# Editing a nanobody against a sulfurtransferase

Target sulfurtransferase: MSLIVEGREIALDKDGFLVDLSDWNEAVAEALARREELELEDEHREVLRLLREFYAEFQLSPATRPLIKYTALKLGPEKGNSMHLNRLFKGTPAKLAAKLAGLPKPSNCL

Starting nanobody (VHH): QVQLVESGGGLVQPGGSLRLSCAASGFNIRRYILTWVRQAPGKGPEWIADIIGGLSSIRDDSTKGRFTISRDNAKNTLYLQMTSLKPEDTALYYCTADDISDNGDSGDFDYRGPGTQVTVSS

The site on the target combined helical residues (F54, E57, F58, T64, R65, P66, K69, Y70, L73 and K74) with loop residues (L60 to A63, S107 and N108). Each chain is numbered sequentially, without an antibody numbering scheme.

All structures were computed, and every binding outcome is a prediction from the modeled interface, not a measurement. Each variant was built from, and compared with, the best design up to that point, called the parent sequence.

## 1. D98E

Bearing D98E in CDR3, the binder was predicted to bind more strongly than the starting design. The start had no reliable placement on the target, whereas E98 formed a salt bridge with target R65. Glutamate carries the same charge as aspartate one methylene farther out, and that reach may have allowed the pairing. The edit was kept.

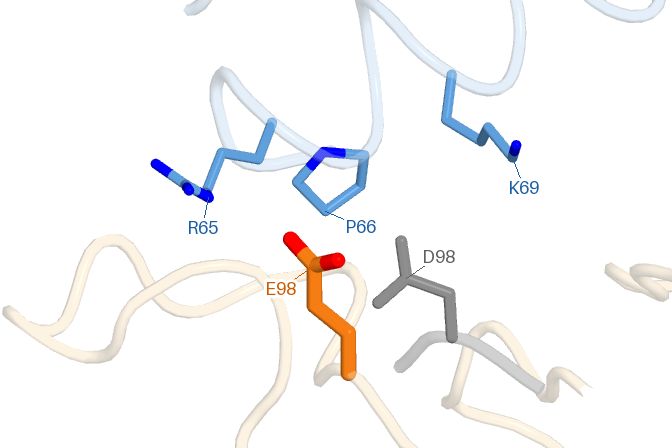
D98E near target R65, P66 and K69, with the old side chain gray, the new one orange and target residues blue. These views use one predicted model apiece and draw its polar contacts as dashes; only those that persist from model to model count as bonds in the text.

## 2. G53Y

The G53Y variant was expected to bind far less tightly than the parent sequence. In CDR2, G53 had grazed target E57 and F58; with tyrosine there, the complex could not be modeled with confidence. A large ring probably had no room in that space, and glycine stayed.

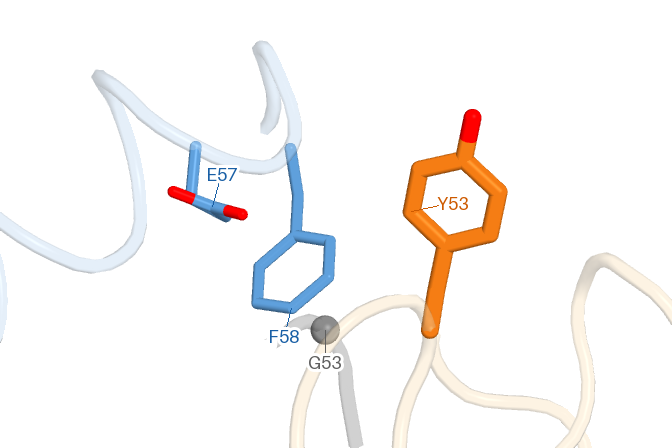
G53Y with target E57 and F58.

## 3. L55E

Next came L55E, for which predicted binding was weaker. L55 in CDR2 had rested against target Y70 and K74, but glutamate made no lasting contact, and binder D108 lost its salt bridge to target R65. A nearby lysine does not guarantee a home for an acid: the leucine may have been using the hydrocarbon part of K74. The edit was dropped.

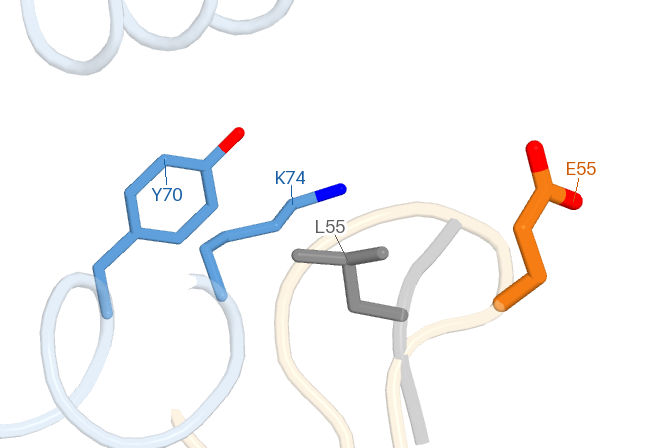
L55E with target Y70 and K74.

## 4. I100L

With I100L in CDR3, the binder was predicted to associate more readily with the target. Isoleucine had packed against target F54, F58, L60 and P66. Leucine retained the two phenylalanines and a backbone-to-backbone hydrogen bond with target A63. The narrower set of contacts does not explain the gain, though moving the side chain's branch outward may have improved the fit against the rings. L100 was carried forward.

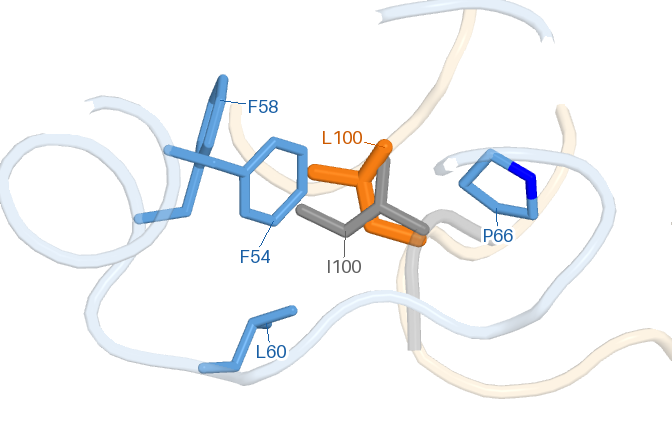
I100L with target F54, F58, L60 and P66.

## 5. L55Q

The binder was modified by L55Q, and its computed affinity fell. Leucine had lain against target Y70, L73 and K74, while glutamine only brushed Y70 and K74. Since neutral glutamine lost ground as glutamate had, the likelier shared cause was lost nonpolar packing rather than charge alone. L55 remained.

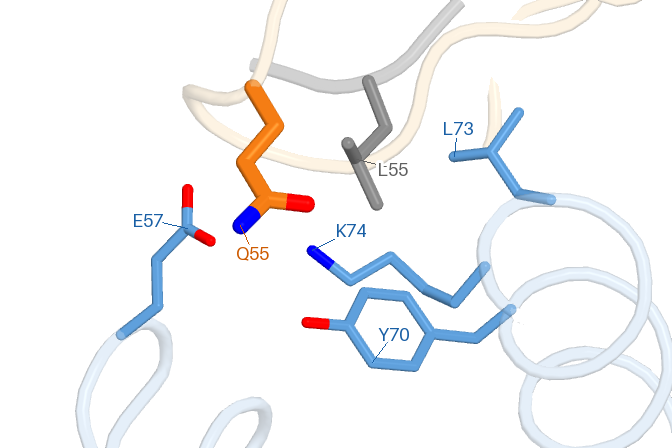
L55Q with target E57, Y70, L73 and K74.

## 6. R31Y

As a variant of the parent sequence, R31Y was a stronger predicted binder. In CDR1, R31 had hydrogen-bonded to the backbone of target F58 and leaned on target L60, yet tyrosine touched both only lightly. These contacts do not account for the improvement. Y31 joined the parent sequence.

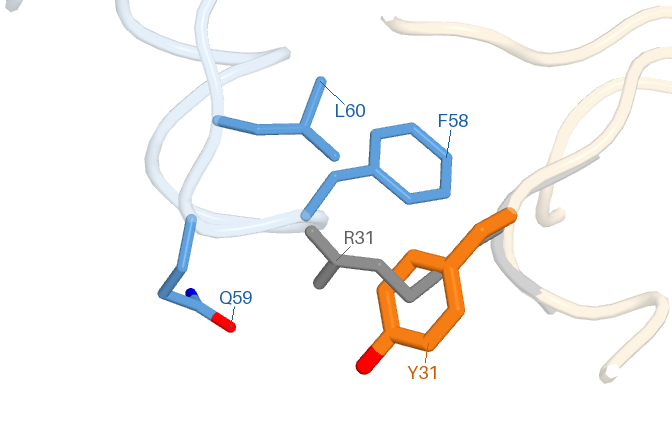
R31Y with target F58, Q59 and L60.

## 7. S101A+D102Y+D108G

Carrying S101A+D102Y+D108G in CDR3, the binder was predicted to bind more strongly. A101 sat against target L60, as serine had. D102 had only skimmed target A63 and N108, whereas Y102 packed against target N108 and C109. Binder G108 gave up the aspartate's packing and salt bridge with target R65, leaving a faint contact.

The new aromatic packing may have outweighed that loss, especially with binder E98 available to pair with R65, but the edits arrived together and none can be credited alone. All three were kept.

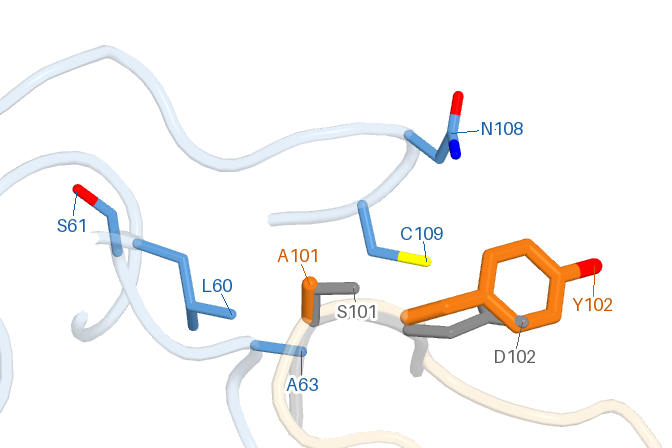
S101A+D102Y with target L60, S61, A63, N108 and C109.

## 8. I52F+G53D

The I52F+G53D variant, in CDR2, was expected to bind far less tightly. Where I52 had contacted target Y70, F52 also reached F54, F58 and K69. D53 pressed on target F58 but placed its negative charge near target E57. Elsewhere, binder R30 gained a salt bridge with E57 and binder G108 a backbone hydrogen bond to target R65, while binder L55 came away from Y70.

Charge repulsion or crowding may have outweighed the added contacts, although the two edits cannot be separated. Neither was kept.

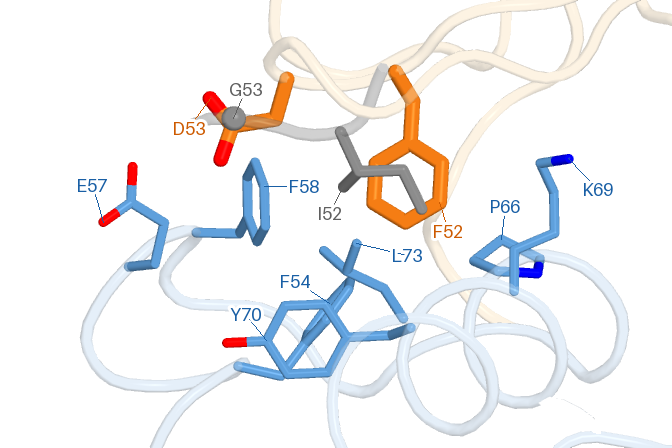
I52F+G53D with target F54, E57, F58, K69 and Y70.

## 9. I52L+D105P

For I52L+D105P, predicted binding was stronger than for the parent sequence. L52 extended the isoleucine's packing on target Y70 to F58, K69 and L73, a largely nonpolar surface well suited to leucine. Position 105 in CDR3 had no consistent target contact before or after. The contacts point toward L52, but proline could have helped by stiffening its loop. Both edits were carried forward.

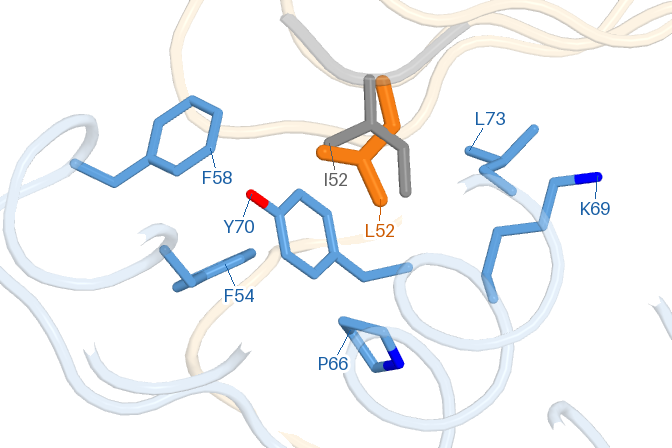
I52L with target F58, K69, Y70 and L73.

## 10. L52G

With L52G, the binder was predicted to associate far less readily. The side chain that had met target F58, K69, Y70 and L73 was gone, and no dependable bound arrangement emerged. This single edit suggests that L52 was an anchor, though glycine may also have loosened CDR2. Leucine stayed.

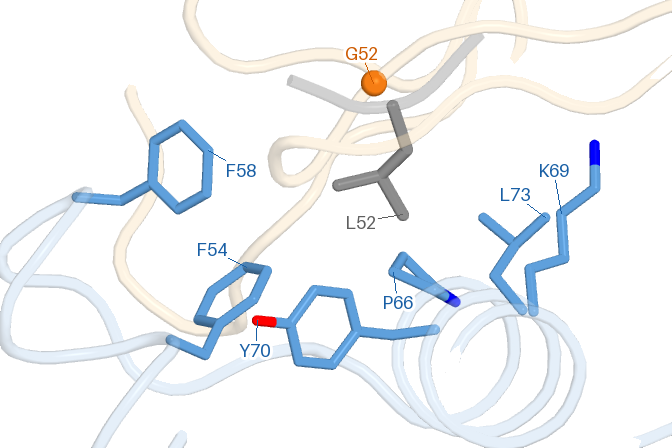
L52G with target F58, K69, Y70 and L73.

## 11. L55P

When L55P was introduced, computed affinity fell sharply. Proline kept the contact with target K74 but lost Y70 and L73. The effects spread: binder L52 no longer packed against target K69, binder S57 lost its hydrogen bond to that lysine, and binder E98 lost its packing on target R65. Proline's constrained backbone may have reshaped CDR2 and shifted the binder. The edit was discarded.

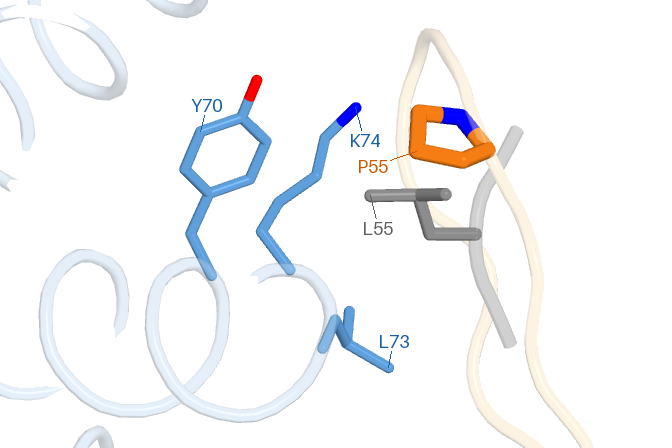
L55P with target Y70, L73 and K74.

## 12. Y102R

Y102R was predicted to be about as effective a binder as the parent sequence. Y102, which by now lay against target S107, gave way to an arginine that only grazed target A63 and N108. Binder A101 gained a backbone hydrogen bond to S107, perhaps offsetting the lost packing. Y102 was retained.

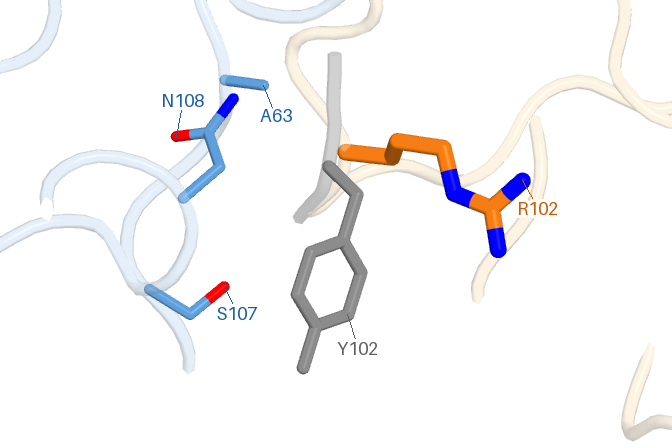
Y102R with target A63, S107 and N108.

## 13. S56F

Bearing S56F in CDR2, the binder had roughly unchanged predicted strength. Serine and phenylalanine each made only glancing contact with target L73, so the added ring apparently found little to pack against. The edit was not adopted.

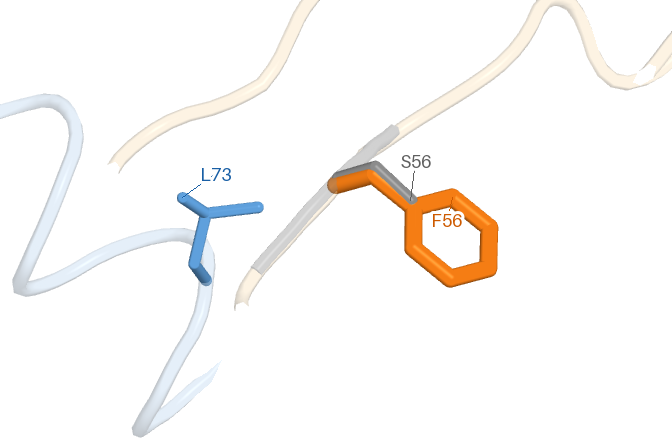
S56F with target L73.

## 14. N103A

The N103A variant was expected to bind about as well as the parent sequence. In CDR3, N103 had lightly touched target A63, T64, R65 and N108, and alanine still brushed A63 and N108. The amide seemed to contribute little, and the parent sequence stood.

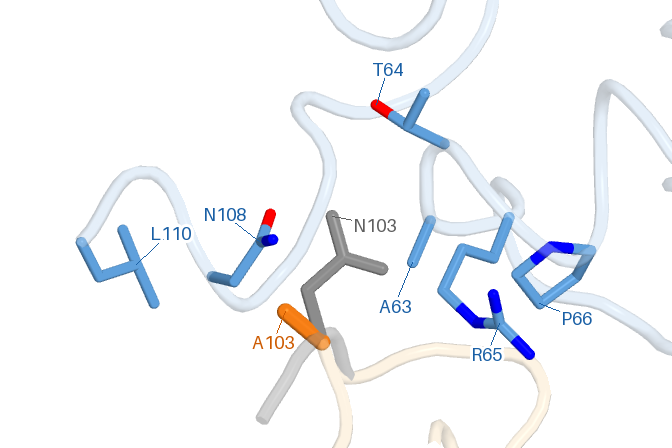
N103A with target A63, T64, R65 and N108.

## 15. L52R+L55Y+S56M

The combination L52R+L55Y+S56M gave far weaker predicted binding. The two leucines had together covered target F58, K69, Y70, L73 and K74, with S56 at the edge of L73; the variant could not be placed reliably. Arginine in a nonpolar patch beside target K69 is a plausible cause, but the other edits may have contributed. None was kept.

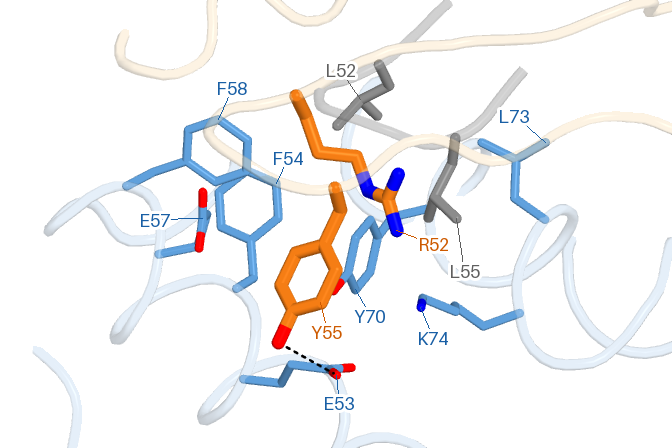
L52R+L55Y with target F58, Y70, L73 and K74.

## 16. G53R+S57G

With G53R+S57G in CDR2, the binder was predicted to associate far less readily. G53 had sat close to target E57 and F58, and binder S57 had hydrogen-bonded to target K69. The variant yielded no trustworthy complex, even though arginine might in principle pair with E57. Bulk at position 53, loss of the serine hydroxyl, or both could explain this. Both edits were dropped.

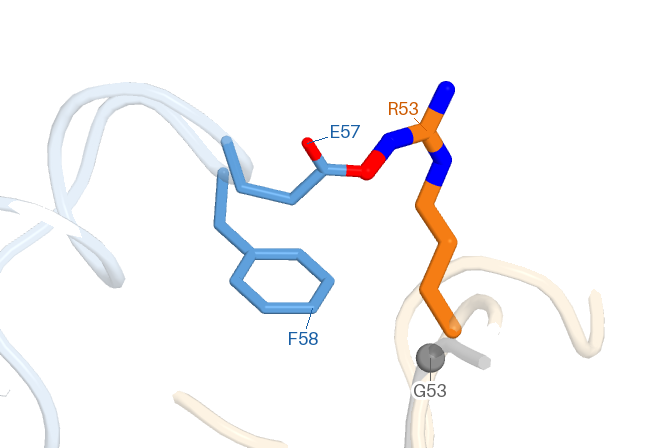
G53R with target E57 and F58.

## 17. L100H

On introducing L100H, computed affinity fell steeply. Histidine still met target F54 and F58 but lost the leucine's packing on target P66 and its backbone hydrogen bond with target A63. Binder A101 took over the bond to A63, and binder N103 gained one to the backbone of target R65. In CDR2, L52 lost target K69 and L73, and S57 lost its bond to K69. The more polar ring may have shifted CDR3 and pulled CDR2 out of position. L100 stayed.

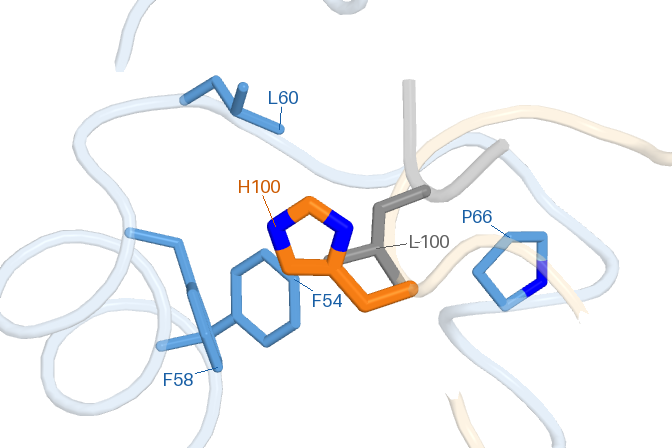
L100H with target F54, F58, L60 and P66.

## The final design and what the target wants

The best design was variant 9, carrying R31Y+I52L+D98E+I100L+S101A+D102Y+D105P+D108G. It was predicted to bind far better than the start, with a confidently modeled interface.

Final sequence: QVQLVESGGGLVQPGGSLRLSCAASGFNIRYYILTWVRQAPGKGPEWIADILGGLSSIRDDSTKGRFTISRDNAKNTLYLQMTSLKPEDTALYYCTAEDLAYNGPSGGFDYRGPGTQVTVSS

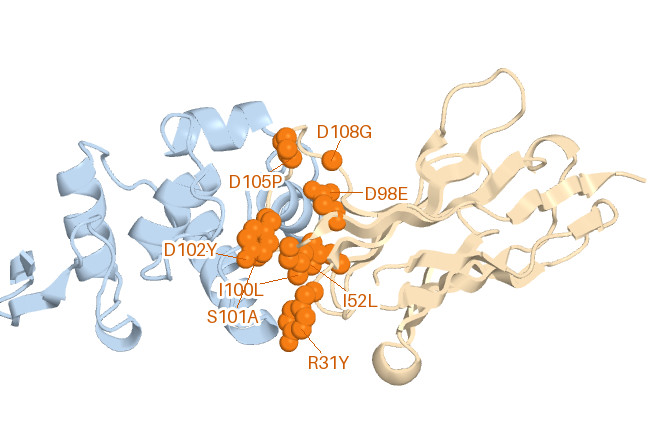
The whole final complex, with the target pale blue, the binder pale orange and side chains that differ from the start as orange spheres.

The predictions favored a nonpolar core of binder leucines: L52 against target F58, K69, Y70 and L73; L55 against Y70, L73 and K74; and L100 against F54, F58 and P66, with its backbone bonded to A63. Around them, binder I33 packed against target P66 and K69, A101 against target L60, and Y102 against target S107.

The favored design also gave the target's basic residues acidic and polar partners. Target R65 paired with binder E98 and the backbone of G107, and target K69 with binder D50 and S57. Binder R30 hydrogen-bonded to the backbone of target E57. Of these partners, only E98 was tested by a single edit.

The predictions argued against polar residues or proline at binder position 55, glycine at 52 and histidine at 100. They favored keeping glycine at 53, since every variant that replaced it fared far worse, although only G53Y isolated the position. Binder positions 56, 102 and 103 tolerated the single edits tried, with no clear predicted gain.